Side-chain swaps in a minibinder against a DUF1492 domain-containing protein

The target is a DUF1492 domain-containing protein: MPVEQENDKKKEYLWQYRKAERREQNILEEIQELRADKLFPSVSMDGMPKGSGQADLSDFVALMDELIEKLKEERLCKVKLRMEIDGKIKRMDDTDEADLLRMRYLRGMKWEEVMAKTGYCRAQVNRIHGKALEHFEM

The starting minibinder is: MDELDELVKRYMKEAAEFVAEKVAADPKPSPKHIRQLERLVEKSEKITLEEFRRELRRIVREVERERRRRRRR

Folding the sequences together gives this model.
């Protein structure tokens, strides 16, 4: 198998924590939008003769409860993923490579932030990143 | 877990405040249900999240039952 395809699978695995973080943030946004009454349109037309019926407070509370349960599940998933991925990064021999993977895939740092923190130029960061992926064991 | 519980309680407290605002905006607001919701919000720091959620659901069911009675009159 080409090294490029193997590295793509490793990137997909490593991104799982940040993807869980993104899903959690999406749920938080849904909760905020629900509070702002955007999911329950106000009474406006004949298609809306149920102003209070369409804004049934029991339905609102049930939806909020559902979102909260999803939020709790995503946070548990995120914690588990972080522990698993960090554990595998700790197996790596090269500390620069391990630190780079932590900064990128766990802390979510942009490449510019990684460069600033490490003092490495873009070319060096790219080279270390490539080596880190080759050495990382899923 | 304390951090997650605090976040969730904050959202549930805001949900209860939203419900109270909607009840207060009714043509004939129910002072009883508004007081119940205000008390629930006030004691939120002293009760568990699950106690809060259970109580909020109970109050809302009573509110919706009252709203249906008023429309049929």
């Amino acid at each position: 198998m080409p090294v490029e395809q193997e590295n793509d699978k490793k990137k997909e695995y490593l991104w799982q924590y940040r993807k869980a973080e993104r899903r959690e943030q999406n749920i938080l946004e849904e909760i905020q939008e629900l509070r702002a009454d955007k999911l329950f349109p106000s009474v406006s037309m004949d298609g809306m003769p149920k102003g209070s019926g369409q804004a049934d407070l029991s339905d609102f509370v049930a939806l909020m409860d559902e979102l909260i349960e999803k939020l709790k599940e995503e946070r548990l998933c995120k914690v588990k993923l972080r522990m698993e991925i960090d554990g595998k990064i700790k197996r790596m021999d090269d500390t620069d490579e391990a630190d780079l993977l932590r900064m990128r895939y766990l802390r979510g740092m942009k490449w510019e932030e990684v460069m600033a923190k490490t003092g490495y130029c873009r070319a060096q960061v790219n080279r270390i990143h490539g080596k880190a992926l080759e050495h990382f064991e899923m | 877990m304390d951090e997650l519980d605090e976040l969730v309680k904050r959202y549930m407290k805001e949900a209860a405040e939203f419900v109270a605002e909607k009840v207060a905006a009714d043509p004939k607001p129910s002072p009883k249900h508004i007081r119940q919701l205000e008390r629930l919000v006030e004691k939120s720091e002293k009760i568990t999240l699950e106690e809060f959620r259970r109580e909020l659901r109970r109050i809302v069911r009573e509110v919706e039952r009252e709203r249906r009675r008023r429309r049929r009159r």

All structures and changes in binding described here are computed, not measured.

Round 1. The binder receives M12Y+R67S. In helix 1, M12 rests on target I68; in helix 3, R67 lies against target L57. Predicted affinity is essentially unchanged, so the starting design remains the parent sequence. Y12 touches target M64 and I68 and hydrogen-bonds to D65, while S67 makes no lasting contact. The gain and loss may cancel.

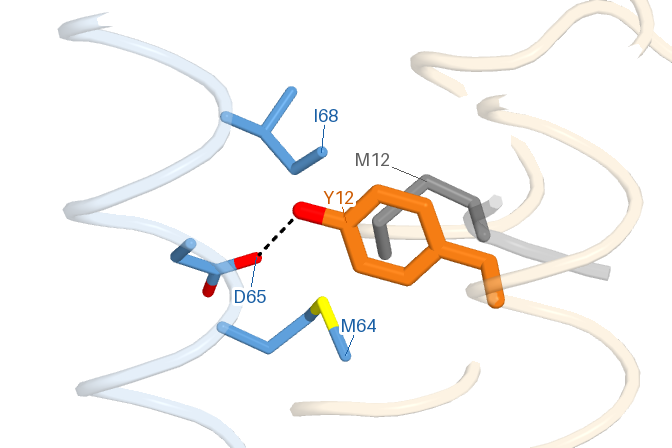
M12Y beside target M64, D65 and I68, with the old side chain gray, the new one orange and target residues blue. The close-ups each come from a single predicted structure, whose polar contacts are dashed; the discussion ignores those that don't recur across predictions.

Round 2. L56W+R67Q replaces helix 3 residues that touch target V61 and L57, respectively. The variant is a poorer predicted binder and is dropped. It cannot be placed reliably on the target, so contacts offer no explanation.

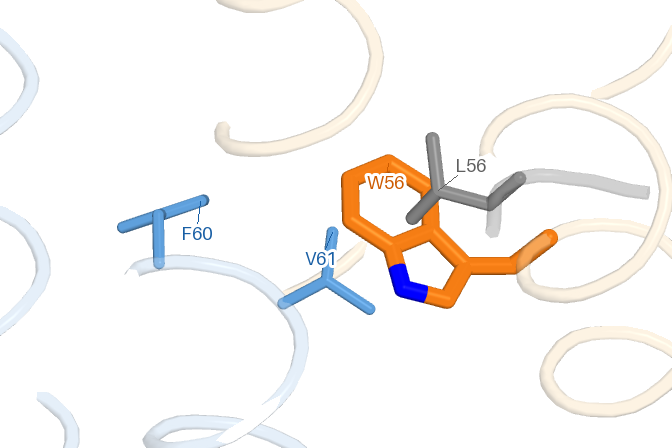
L56W near target F60 and V61.

Round 3. R71A shortens a binder loop residue that only grazes target G53. The modelled interaction holds steady, and the parent sequence stays. A71 has no stable partner, suggesting that the arginine contributes little.

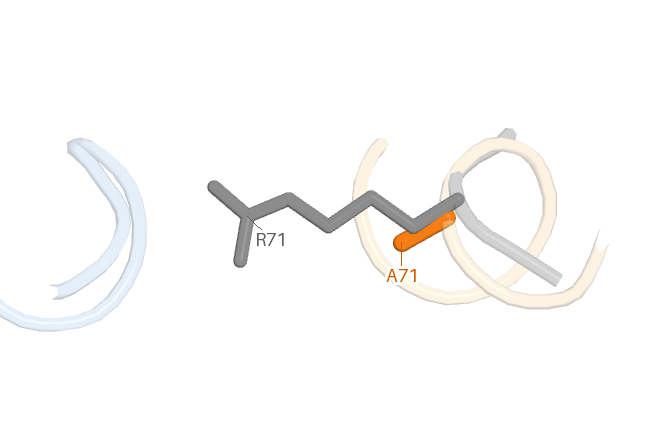
R71A, with the old binder overlaid on the new pose and no target residue near enough to draw.

Round 4. F18V+R57M removes a helix 1 ring lying against target D37 and F60, along with a helix 3 salt bridge to target D65. Predicted affinity decreases, and neither swap is kept. V18 touches target L39 and F60, and M57 meets target V61. The lost ring, the lost charge pair or both could be responsible.

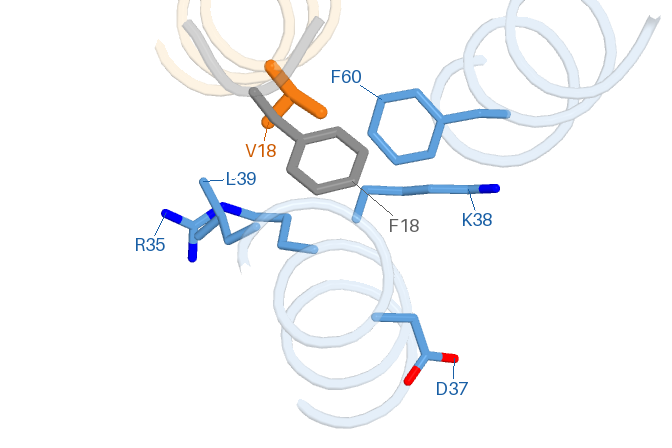
F18V among target R35, D37, L39 and F60.

Round 5. Y11Q+F18Y alters helix 1, where Y11 contacts target I31 and F18 contacts target D37 and F60. The modelled interaction gets stronger, and this variant becomes the parent sequence. Q11 sits against target L28, I31 and I68 and hydrogen-bonds to R35. Y18 keeps the ring's contacts, adds target R35 and hydrogen-bonds to D37. Adding polar bonds while preserving packing probably helps, though this round cannot divide the credit.

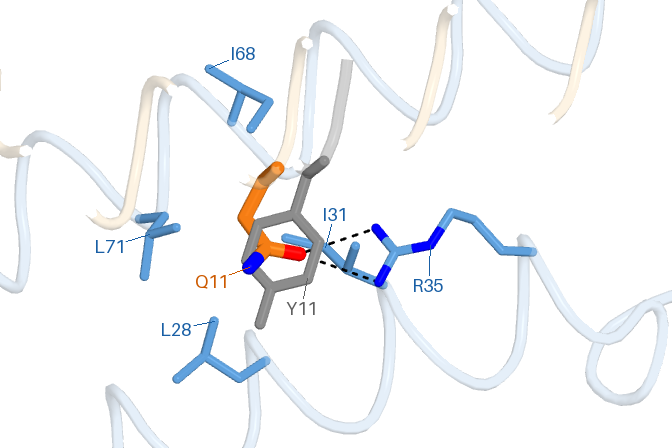
Y11Q among target L28, I31, R35 and I68.

Round 6. A15Y enlarges a helix 1 residue facing target F60 and M64. The result is expected to be a weaker binder, so alanine stays. Y15 reaches target A36, F60 and V61 and hydrogen-bonds to the L57 backbone, but the binder shifts. The ring is probably too large for the original fit.

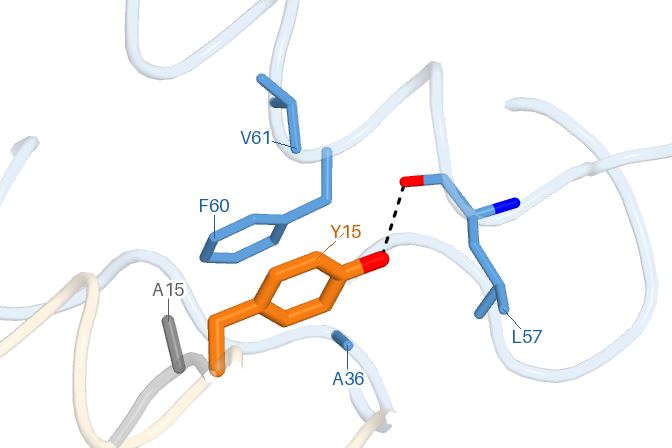
A15Y near target A36, L57, F60 and V61, with the old binder overlaid on the new pose.

Round 7. K22W+E64S changes helices 1 and 3. Binder K22 forms a salt bridge with target D37 and touches L57, while binder E64 hydrogen-bonds to the target L57 backbone, near the similarly charged D56. Predicted affinity decreases sharply, and the pair is discarded. No dependable bound structure emerges, so blaming the removed polar bonds is conjecture.

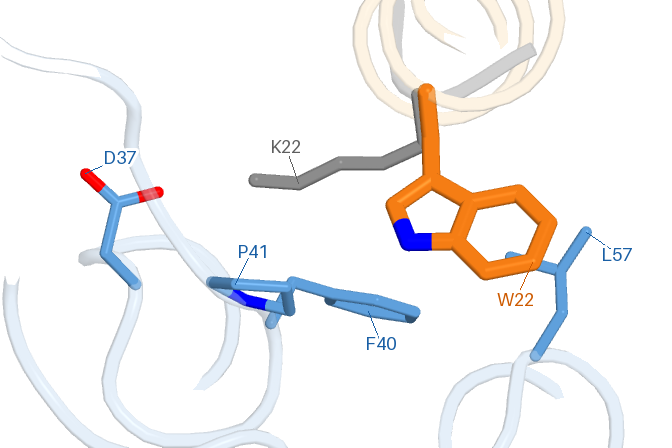
K22W near target D37, F40, P41 and L57.

Round 8. E14L replaces a helix 1 glutamate that lies against target R35 and pairs with its charge. Predicted affinity hardly moves, and the swap is not adopted. L14 still touches that arginine, so nonpolar contact may make up for the salt bridge.

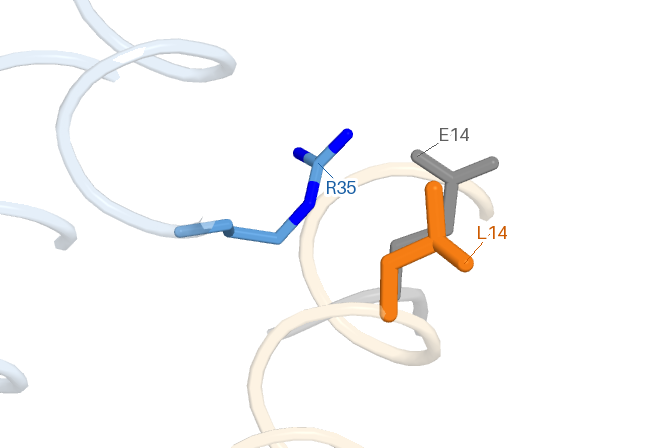
E14L beside target R35.

Round 9. L7K+E64Y exchanges a helix 1 leucine touching target L28 and R75, and the glutamate bonded to the target L57 backbone. This is a far poorer predicted binder and is set aside. Its placement is too uncertain to reveal a cause, although a lysine near target R75 could be repelled, and tyrosine lacks the carboxylate of binder E64.

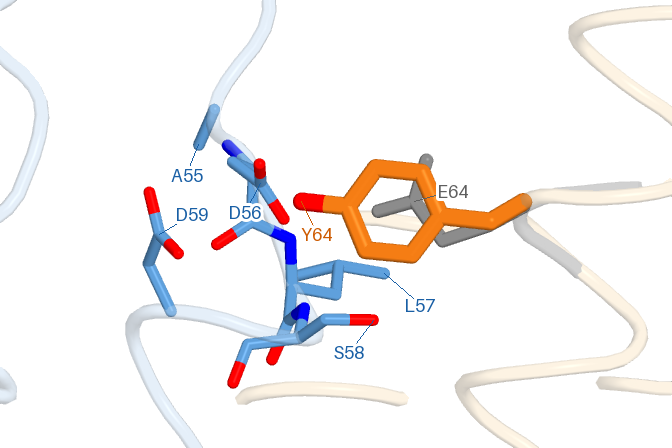
E64Y near target D56, L57 and S58, with the variant overlaid on the earlier design's pose.

Round 10. A15N puts an amide in place of the binder methyl group facing target F60 and M64. The modelled interaction is about as strong as before, and alanine is retained. N15 touches target M64 and hydrogen-bonds to R35. The site apparently accepts a modest enlargement more readily than tyrosine.

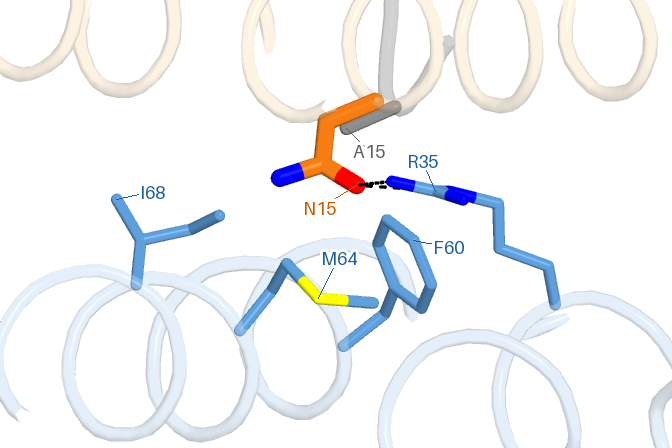
A15N among target R35, F60, M64 and I68.

Round 11. Y18W+K22F changes two helix 1 residues that bond to target D37; Y18 also touches target R35 and F60, and K22 target L57. The modelled interaction gets much weaker, and the parent sequence stands. W18 lies against target R35, L39 and F40, while F22 keeps target L57. Losing both bonds to the aspartate is a plausible cause, as is the ring's departure from target F60.

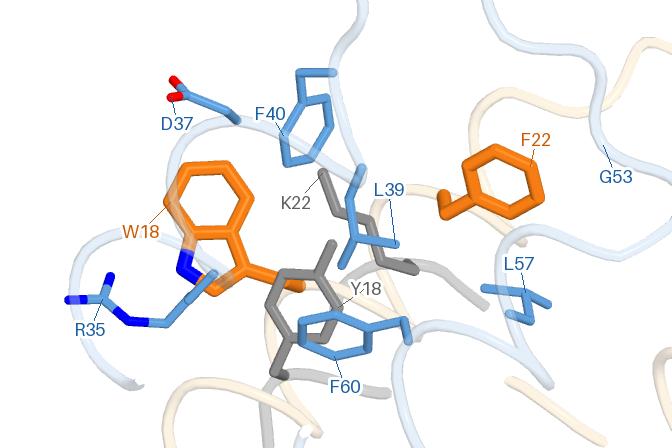
Y18W+K22F among target R35, D37, L39, F40, L57 and F60.

Round 12. L4F alters a residue near the start of helix 1 that has no persistent target contact in the parent sequence. Predicted affinity increases, and the swap is carried forward. F4 settles against target L71, K72 and R75, although binder D5 loses its salt bridge to the last of these. The ring probably suits the surface formed by leucine and the hydrocarbon stems of lysine and arginine.

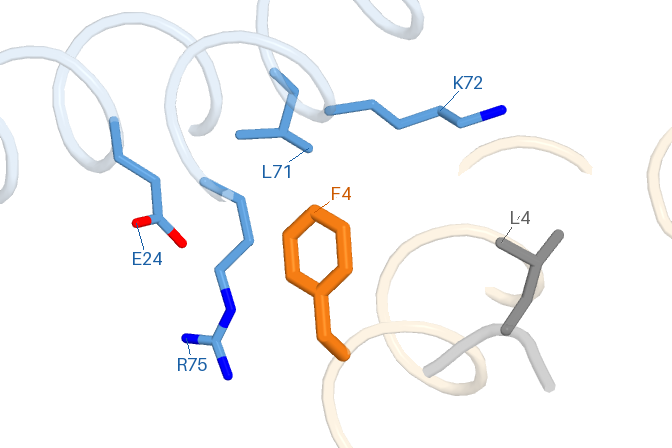
L4F near target E24, L71, K72 and R75, with the old binder overlaid on the new pose.

Round 13. F4L+E64K removes the ring lying on target L71, K72 and R75 and reverses the charge of binder E64, which touches target D56 and L57 and bonds to the latter's backbone. The variant is expected to be a much weaker binder and is dropped. L4 reaches only target R75. K64 gains a salt bridge to target D56 and a hydrogen bond to S58 but lacks the backbone bond. The new charge pair seemingly cannot repay the combined losses.

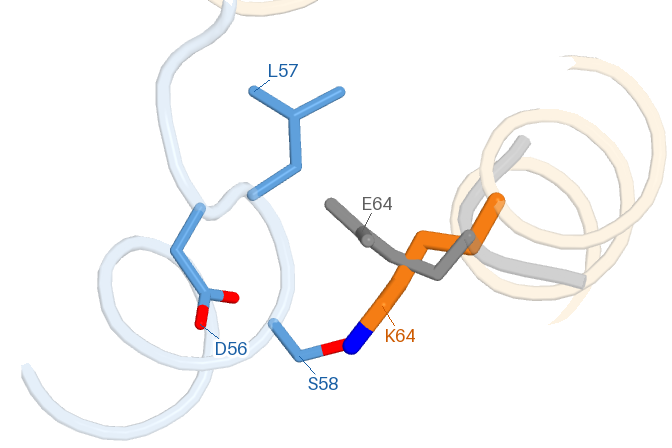
E64K beside target D56, L57 and S58.

Round 14. Q11M replaces the helix 1 glutamine that touches target L28 and I31 and hydrogen-bonds to R35. Predicted affinity decreases, so glutamine stays. M11 preserves both nonpolar contacts but lacks the hydrogen bond, which suggests that the amide itself matters.

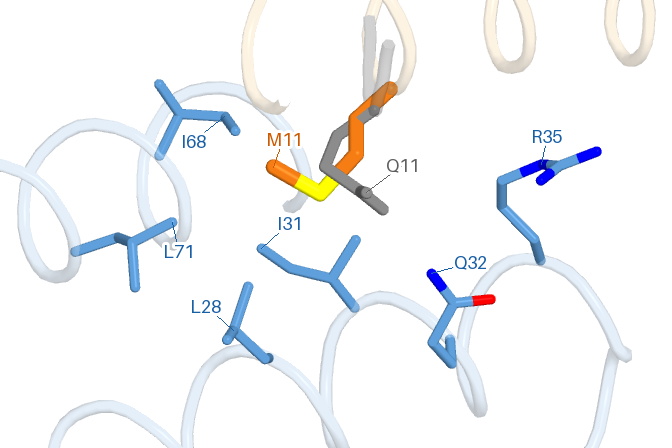
Q11M among target L28, I31, Q32 and R35.

Round 15. R71A is tried on the current parent sequence, where this loop arginine has no regular target partner. Predicted binding is much the same, and the swap is left out. Alanine also makes no lasting contact, consistent with a position outside the interface.

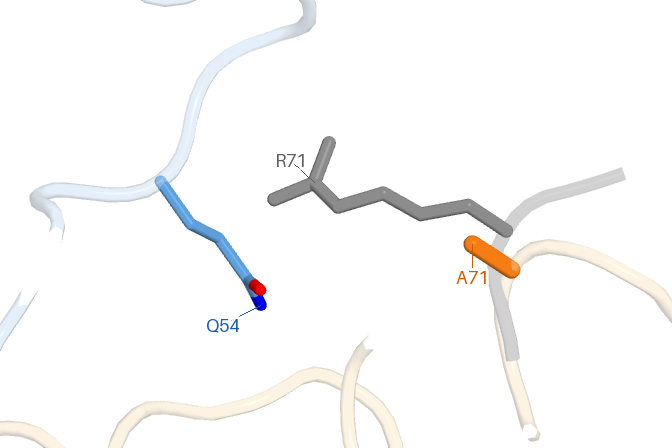
R71A near target Q54.

Round 16. V8L+E14L changes helix 1, where V8 touches target I68 and E14 forms a salt bridge with target R35. There is little change in the modelled interaction, and the parent sequence is retained. L8 spans target I68, L71 and K72, and L14 rests on target R35. The contacts do not explain why broader packing brings no gain.

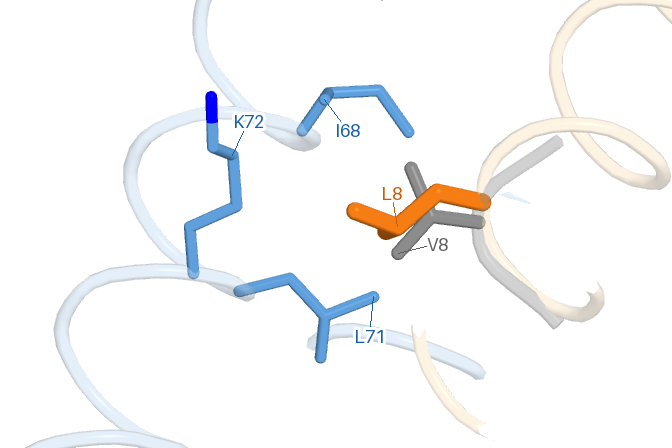
V8L beside target I68, L71 and K72.

Round 17. F4W+E64K enlarges the binder ring on target L71, K72 and R75 and replaces the glutamate bonded to the target L57 backbone. The result is a poorer predicted binder and is not kept. W4 touches target E24, L71 and R75, while K64 merely brushes target S58. The lost backbone bond may contribute, but the effect of tryptophan cannot be separated from it.

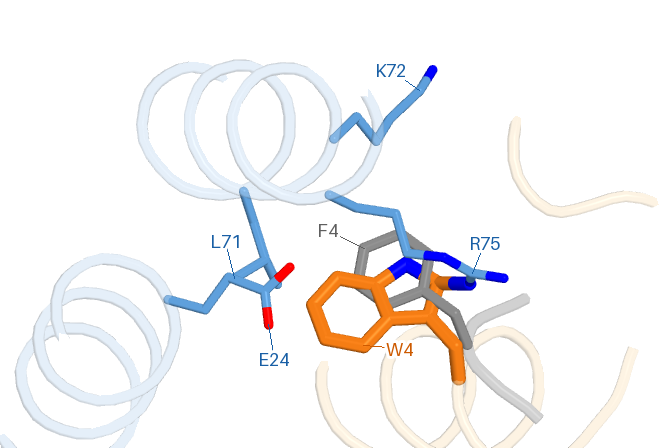
F4W among target E24, L71, K72 and R75.

Round 18. E64D shortens the helix 3 acid that touches target D56 and L57 and bonds to the L57 backbone. Predicted affinity stays about level, and glutamate remains. D64 preserves these contacts and adds hydrogen bonds to target S58. A carboxylate of either length seems to serve, despite the nearby negative charge.

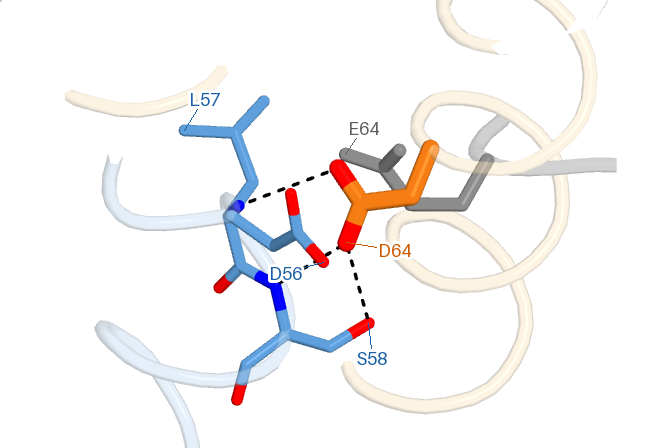
E64D beside target D56, L57 and S58.

The best design comes from round 12, carries L4F+Y11Q+F18Y and is a far better predicted binder than the start, with a confidently modelled interface: MDEFDELVKRQMKEAAEYVAEKVAADPKPSPKHIRQLERLVEKSEKITLEEFRRELRRIVREVERERRRRRRR

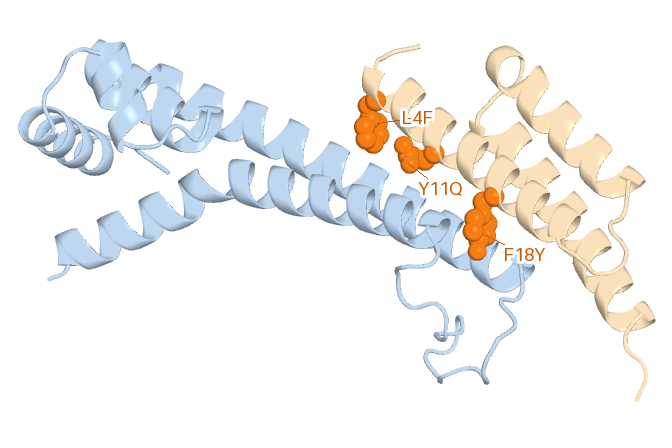
The final complex, with the target pale blue, the binder pale orange and side chains that differ from the start as orange spheres.

For this target, the predictions favor a helix 1 that combines nonpolar packing with well-placed polar groups. They favor phenylalanine at binder position 4, against target L71, K72 and R75, and glutamine at 11, which touches target L28 and I31 while bonding to R35. Tyrosine at 18 and lysine at 22 both engage target D37, though neither is tested alone. Position 15, facing target F60 and M64, suits a small residue such as alanine or asparagine. Binder L7, V8, M12 and V19 complete the nonpolar face over target L28, F60, M64 and I68.

On helix 3, the favored design places L56 and V60 against target V61, and R53 and R57 in salt bridges with target D65. Either acid at binder position 64 bonds to the target L57 backbone. Every variant lacking that acid has lower predicted affinity, although each also carries a second swap.

The predictions argue against a bulky ring at binder position 15, against losing the hydrogen bond at 11 and, less certainly, against giving up the bonds to target D37 or the acid at binder position 64. Leucine at binder position 14 and alanine at 71 are tolerated but bring no predicted gain.